# A nanobody against a winged helix-turn-helix protein

An arginine on one of the target's strands stood out at this site, met by polar and aromatic side chains from the nanobody's framework. The target was a winged helix-turn-helix domain-containing protein from Gammaproteobacteria, possibly just one domain of it. All structures and changes in binding described here were computed, not measured.

Target sequence: MNRKHLSNASANAQRKRLLEALKSLGAVNTLYARDRLNIMAPAPRVKELREQGHLIHTDRISITDQNGFLHRNVARYVLIQLAGEKTEK

Starting nanobody (VHH): QVQLQESGGGLVQAGGSLRLSCAASGNTRSIALMGWYRQAPGKEREFVASISWFGVTNYADSVKGRFTISRDNAKNTVYLQMNSLKPEDTAVYYCAVTVRLSESGDLRNYYWGQGTQVTVSS

This is the structural model for those sequences.
């Protein structure tokens, strides 16, 4: 198995994990993606999910973790609407 | 274009509860996301909770299980039910909304309320 195939399968697997987390949790920040979803670079995966038609908002937040450490400018990806779903009029 | 009015803050003992409200008026049809942020003296504003137009919720870890965000679409109002309050929850709480600019989902600008003070005494 060559590295190119593993990379493509990894990206597909990452998008699947990311989308399921967005559906379950409503949003995923970069720390969560790295630590819990094993996605070191979530931004390209979010771009790909947007290209599939999912409405995903990005904001930047400060989060104090459970150890009391402040994390600034953390990207948070918020699921607004799944592809194919219609907004309320 | 969107005006926000917060209410429901106040002084409460540790372990107590408060319910915050944020009513949106103006161009409310384009609201995609509503949420709550808080800022304690000498600290940066931090995320608390959000709810999307179709009801998807998200919470900061520090409030999960204690706070519940909900909304009433007919009133364009979001609520934050805060239970089991701790002194660390003391802050000014801000309502914020993000609006949709187009059908393709370009999101833009939080509109912010003026904030409501929550003080939790031990």
């Amino acid at each position: 198995m060559n590295r190119k195939h593993l990379s493509n399968a990894s990206a597909n697997a990452q998008r699947k994990r990311l989308l399921e987390a967005l559906k379950s949790l409503g949003a995923v920040n970069t720390l969560y993606a790295r630590d819990r979803l094993n996605i070191m670079a979530p931004a390209p995966r979010v771009k790909e999910l947007r290209e599939q038609g999912h409405l995903i908002h990005t904001d930047r937040i400060s989060i104090t973790d459970q150890n009391g450490f402040l994390h600034r400018n953390v990207a948070r990806y918020v699921l607004i609407q799944l592809a194919g779903e219609k907004t309320e009029k | 274009q969107v005006q926000l009015q917060e209410s429901g803050g106040g002084l409460v003992q540790a372990g107590g509860s408060l319910r915050l409200s944020c009513a949106a008026s103006g161009n409310t049809r384009s609201i995609a996301l509503m949420g709550w942020y808080r800022q304690a003296p000498g600290k940066e504003r931090e995320f608390v909770a959000s709810i999307s137009w179709f009801g998807v919720t998200n919470y900061a870890d520090s409030v999960k299980g204690r706070f519940t965000i909900s909304r009433d679409n007919a009133k364009n109002t979001v609520y934050l039910q805060m239970n089991s309050l701790k002194p660390e929850d003391t802050a000014v709480y801000y309502c914020a909304v993000t609006v949709r600019l187009s059908e393709s989902g370009d999101l833009r600008n939080y509109y912010w309320g003026q904030g409501t003070q929550v003080t939790v005494s031990s």

Numbering runs sequentially along each chain and follows no antibody scheme. The arginine, target Arg76, hydrogen-bonded to binder Tyr37 and Ser50 and lay against binder Phe47. Nearby, target Val78 and Ile80 offered a hydrophobic patch to the binder's loops. Each variant was made from, and compared with, the best design at that point, called the template.

## The strands around target His57 and Asp59

The first substitution was Tyr110Asn, in CDR3, where the tyrosine had rested on target Asp59 and hydrogen-bonded to it. It was predicted to be harmless, and the template stayed as it was. The asparagine kept no steady contact with the target, which suggests that the tyrosine's hydrogen bond was dispensable.

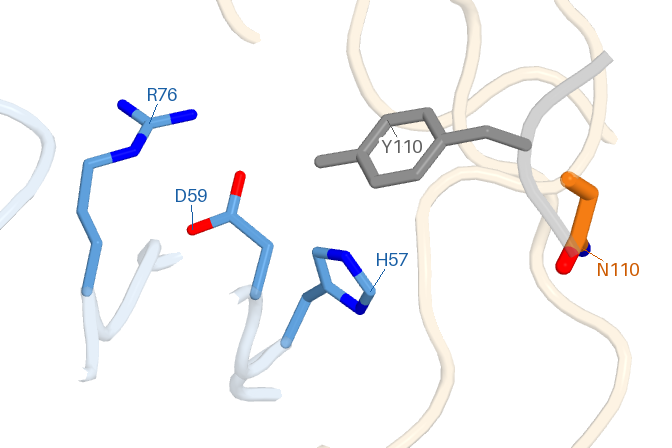
Tyr110Asn near target His57, Asp59 and Arg76, with the old side chain in gray, the new one in orange and target residues in blue. The close-ups each come from a single predicted structure, whose polar contacts are dashed; the description keeps to bonds found in a majority of the models.

Ser52Ile + Thr98Leu replaced a CDR2 serine lying against target Ile80 and a CDR3 threonine that grazed target His57. Predicted affinity hardly moved, and neither was kept. Ile52 lay against target Gly26 instead, and Leu98 settled on His57. Binder Trp53 gained a hydrogen bond to the Ile80 backbone, while binder Val56 and Ala60 reached target Leu25 and Ile63, respectively. The added contacts brought no net benefit.

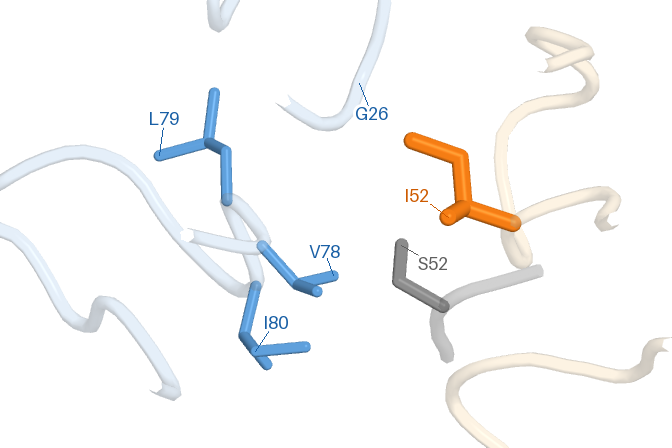
Ser52Ile with target Gly26, Val78, Leu79 and Ile80.

Thr98Ser removed a methyl group from the same threonine beside target His57. The predicted effect was neutral, leaving the template unchanged. The serine had no lasting target contact, so the threonine's light touch had probably contributed little.

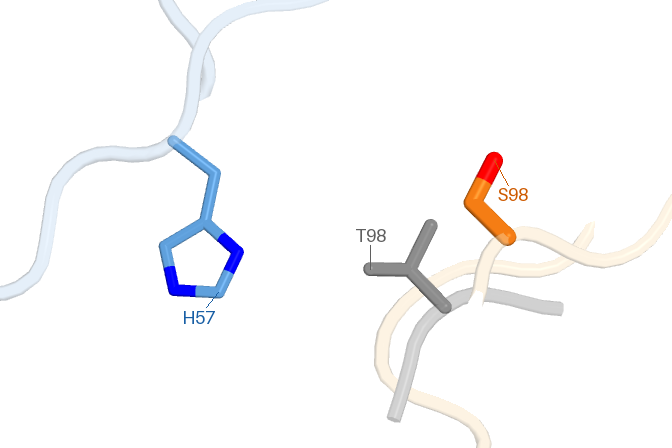
Thr98Ser beside target His57.

## The CDR1 and CDR3 contacts

In CDR1, Arg29Tyr exchanged an arginine that had lain against Lys89, the target's last residue. The variant was predicted to bind more weakly and was set aside. No reliable binding pose emerged. A rigid ring may suit this chain end less well than a long, flexible side chain, though the original contact did little to explain the loss.

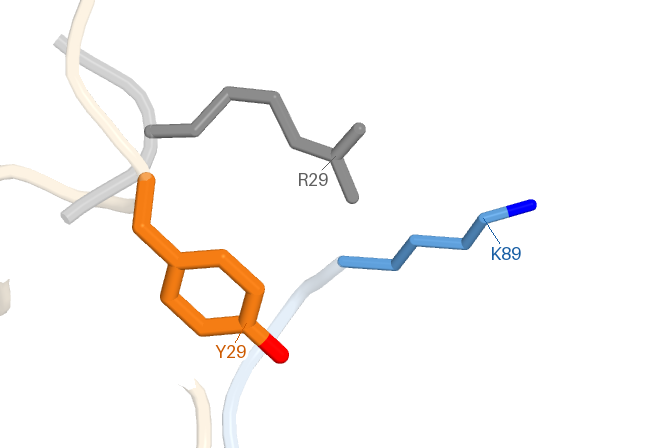
Arg29Tyr overlaid on the template's pose, near target Lys89.

Leu33Val shortened the CDR1 residue that sat on target Val78. Predicted affinity fell, and the leucine stayed. The complex could not be modelled with confidence, but valine, shorter and branched close to the backbone, may have failed to reach the hydrophobic patch.

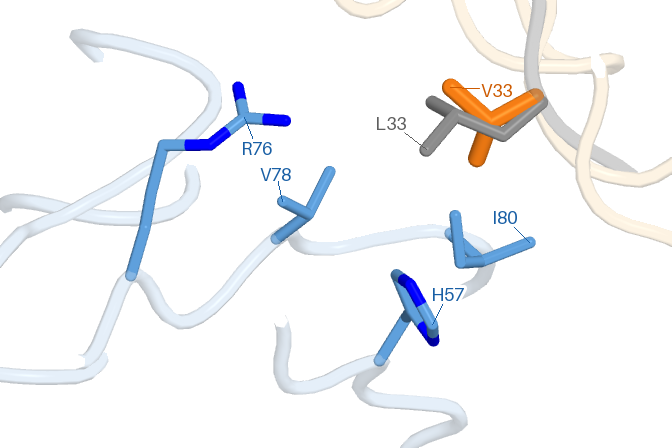
Leu33Val overlaid on the template's pose, with target His57, Arg76, Val78 and Ile80.

Gly105Val added a side chain to a CDR3 glycine that only brushed target Leu55. This was predicted to be harmful and was dropped. The nanobody's placement became uncertain. Glycine can adopt backbone angles that are difficult for other residues, and the loop may have needed that freedom.

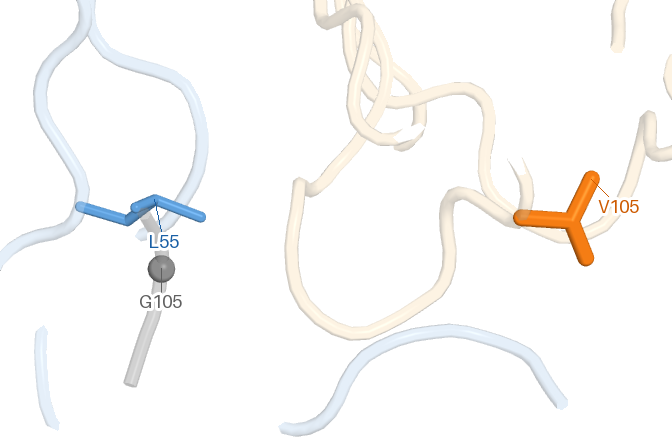
Gly105Val overlaid on the template's pose, next to target Leu55.

Gly105Leu put a longer side chain, branched farther out, at the same spot by target Leu55. The predicted effect was negative, so the glycine remained. Again there was no dependable pose. Since both hydrophobic replacements lost ground, the position probably needed either flexibility or very little bulk.

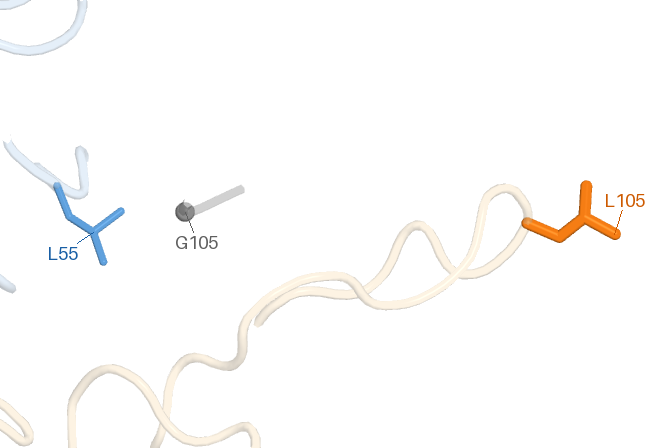
Gly105Leu overlaid on the template's pose, next to target Leu55.

Leu33Phe placed an aromatic ring where the leucine had met target Val78. Weaker binding was predicted, and the variant was discarded. Its pose was unresolved. With both smaller and larger hydrophobic residues faring worse, the shape of leucine seemed to matter, beyond its hydrophobicity.

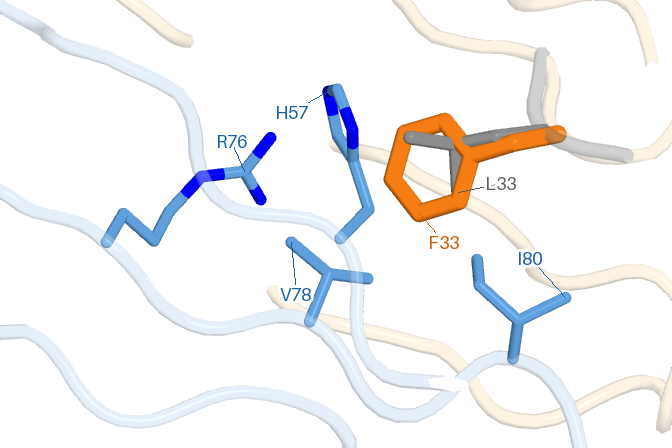
Leu33Phe overlaid on the template's pose, with target His57, Arg76, Val78 and Ile80.

Tyr110Ile substituted an aliphatic residue for the tyrosine bonded to target Asp59. Predicted affinity declined, and the template was retained. The model offered no trustworthy pose. Loss of the hydrogen bond was an unlikely cause, because asparagine had lost it harmlessly. A nonpolar, beta-branched side chain may instead have suited the loop or the nearby acid poorly.

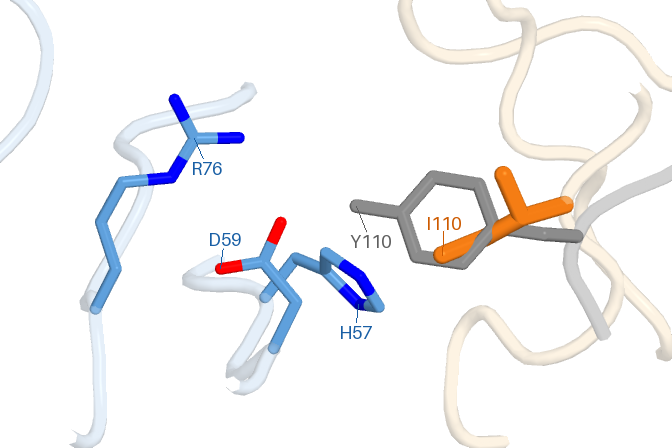
Tyr110Ile near target His57, Asp59 and Arg76.

## CDR2 and the neighbouring loops

Val56Tyr enlarged a CDR2 residue that had rested on target Gly26. The variant was predicted to bind much more tightly and became the template. Tyr56 lay against target Leu79 and Glu85 and hydrogen-bonded to the glutamate, while binder Phe54 also gained contact with Glu85. Tyrosine probably suited this mixed surface because its ring could cover nonpolar atoms while its hydroxyl reached a carboxylate too distant for valine.

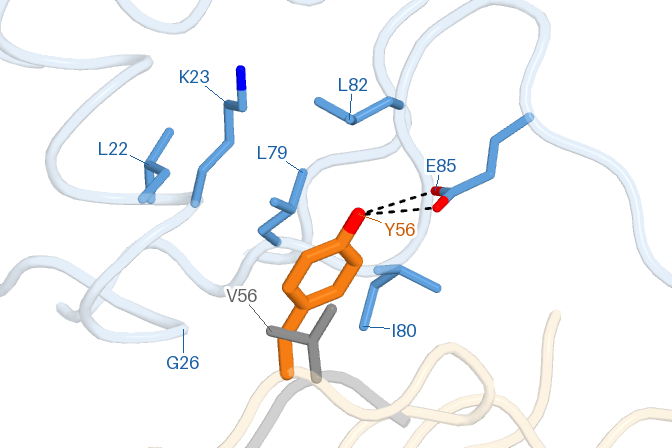
Val56Tyr among target Lys23, Gly26, Leu79, Ile80, Leu82 and Glu85.

Leu33Gln + Tyr56Arg altered the leucine, which now touched target Val78 and Ile80, and the new tyrosine against target Leu79 and Glu85. The predicted effect was strongly negative, and both were rejected. No convincing pose was found. Glutamine would bring a polar group to the hydrophobic patch, and arginine would give up the ring even if it paired with Glu85, but their effects could not be separated.

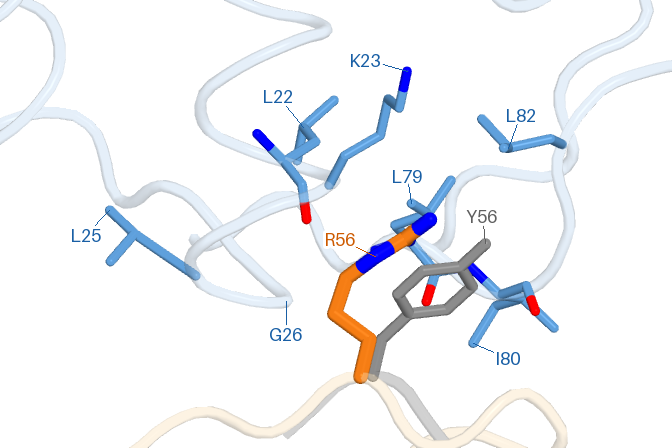
Tyr56Arg overlaid on the template's pose, with target Lys23, Leu25, Gly26, Leu79, Ile80 and Leu82.

Asn58Arg replaced a CDR2 asparagine that hydrogen-bonded to target Arg76 and the backbone of target Leu25, while lying against Gly26 and Ala27. Predicted affinity fell sharply, so the asparagine was kept. The variant had no well-defined pose. A long, positive side chain probably could not reproduce those short-range bonds, and may have repelled Arg76.

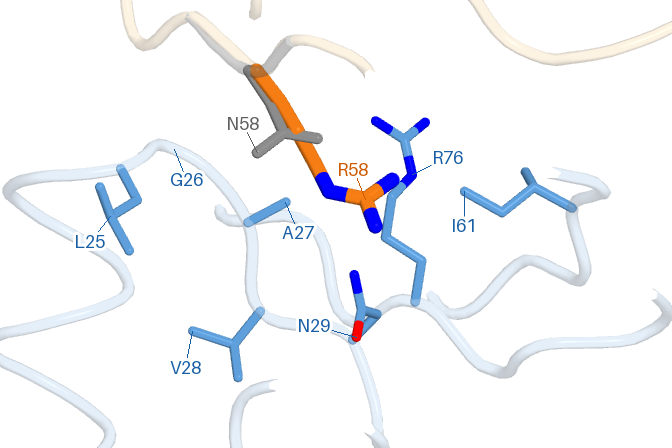
Asn58Arg overlaid on the template's pose, with target Leu25, Gly26, Ala27 and Arg76.

Leu33Pro returned to the leucine on target Val78 and Ile80. It was predicted to be very harmful and went no further. The binding geometry was left in doubt. Like the other replacements here, proline would lose leucine's fit, and its ring may also have distorted the backbone.

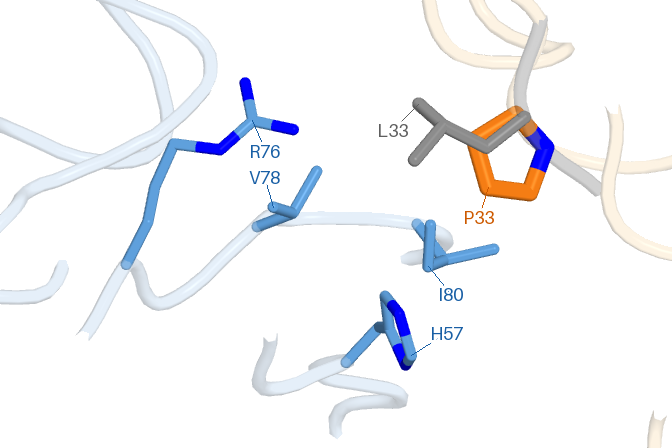
Leu33Pro overlaid on the template's pose, with target His57, Arg76, Val78 and Ile80.

Phe54Leu + Asp106Pro combined a CDR2 phenylalanine that lay along target Gln81, Glu85, Lys86 and Thr87 with a CDR3 aspartate lacking any stable target contact. Much weaker binding was predicted, and the template stood. The pair yielded no credible pose. Leucine may have covered too little of the target's tail, or proline may have reshaped CDR3, and neither was tested alone.

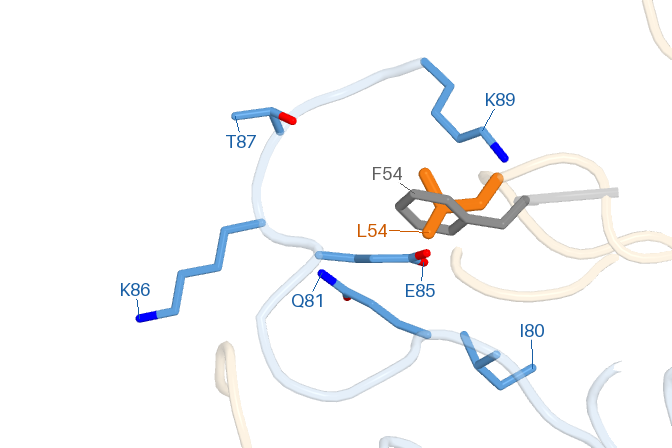
Phe54Leu near target Ile80, Gln81, Glu85, Lys86, Thr87 and Lys89.

Asn58Gly removed the side chain of the asparagine linking target Leu25 and Arg76. Predicted affinity dropped steeply, and the substitution was not adopted. The glycine merely skimmed Leu25, with the hydrogen bonds and the packing on Gly26 and Ala27 gone. Taken with the arginine variant, this pointed to a need for a compact side chain able to both donate and accept hydrogen bonds.

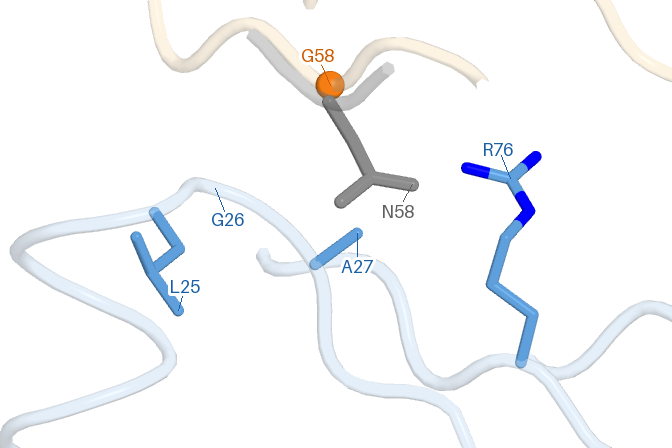
Asn58Gly with target Leu25, Gly26, Ala27 and Arg76.

## The rim of the interface

Asp106Glu + Tyr110Val lengthened the CDR3 aspartate, which had no regular target partner, and replaced the tyrosine bonded to target Asp59. The pair was predicted to be strongly harmful and was abandoned. The nanobody could not be placed reliably. Valine resembles the isoleucine tried earlier at position 110, but both variants that changed Asp106 also did badly, so either substitution could have been responsible.

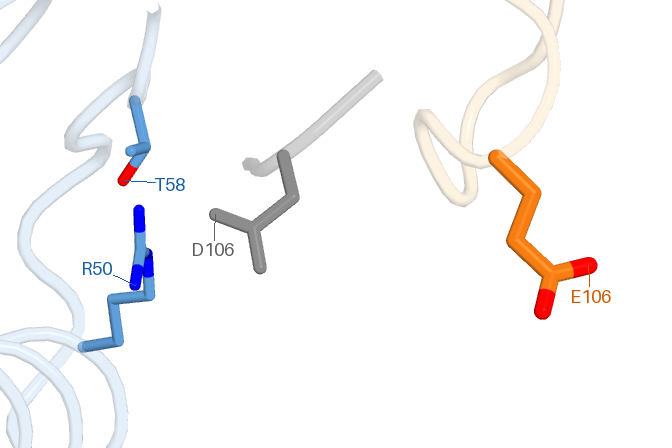
Asp106Glu overlaid on the template's pose, near target Arg50 and Thr58.

Thr57Asn changed a CDR2 threonine in glancing contact with target Leu25 and Gly26. The predicted effect was positive, and this variant became the template. The asparagine touched the same residues just as lightly, so the contacts did not explain the gain. It may have influenced the backbone between binder Tyr56 and Asn58.

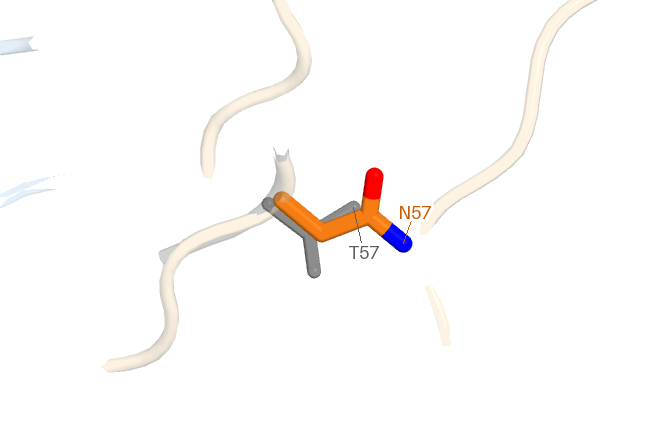
Thr57Asn, with no target residue close enough to be drawn.

Ala32Val + Arg108Lys involved a CDR1 alanine at the edge of target Ile80 and a CDR3 arginine with no persistent target contact. Predicted affinity rose, and both were carried forward. Val32 now sat on Ile80, while Lys108 still had no steady partner. Binder Trp53 gained a backbone-to-backbone hydrogen bond with target Lys89, and binder Phe54 picked up target Ile80 and Glu88 while losing Lys86. Fuller coverage of Ile80 was a plausible reason, although neither substitution was isolated.

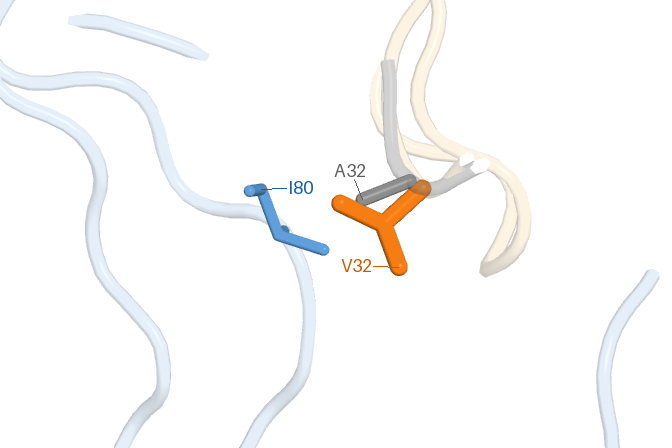
Ala32Val beside target Ile80.

## The whole interface

The best design overall carried Ala32Val + Val56Tyr + Thr57Asn + Arg108Lys. It was predicted to bind much more tightly than the starting nanobody, with a confidently modelled interface.

Final nanobody: QVQLQESGGGLVQAGGSLRLSCAASGNTRSIVLMGWYRQAPGKEREFVASISWFGYNNYADSVKGRFTISRDNAKNTVYLQMNSLKPEDTAVYYCAVTVRLSESGDLKNYYWGQGTQVTVSS

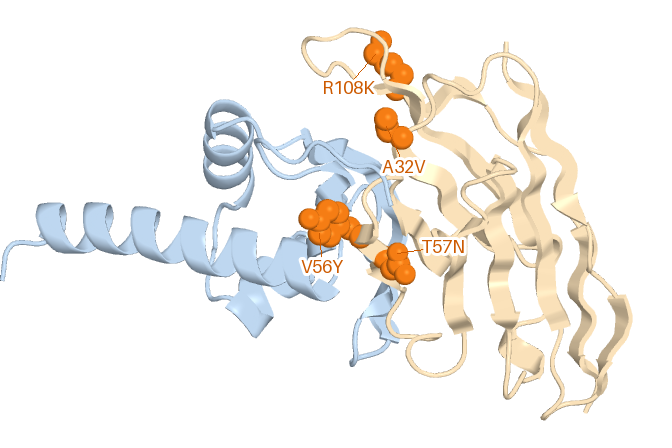
The final complex, with the target in pale blue, the binder in pale orange and the side chains that differ from the start as orange spheres.

The predictions favored close-fitting aliphatic residues over the target's hydrophobic strands. Binder Leu33 covered target His57, Val78 and Ile80, and every variant that replaced it did worse. Binder Val32 and Leu107 also met Ile80.

Toward the target's tail, the models favored CDR2 aromatics. Tyr56 gave the clearest predicted gain, and in the final design it lay against target Lys23, Leu79, Ile80 and Leu82 and hydrogen-bonded to Glu85. Binder Trp53 and Phe54 followed the tail, though their individual importance was not established.

Near target Leu25 and Arg76, the preference was for the compact amide of binder Asn58, with asparagine also favored at position 57. The framework supplied further contacts that were never varied: binder Phe47 and Ser50 with target Arg76, binder Tyr37 with target Asp59, and binder Glu44 with target Ser62 and Arg72.

Binder positions 52 and 98 tolerated the changes tried, without predicted benefit. The predictions argued against tyrosine at 29, resizing Leu33, arginine or glycine at 58, branched hydrophobic side chains in place of Gly105 and isoleucine at 110, and less certainly against altering Asp106.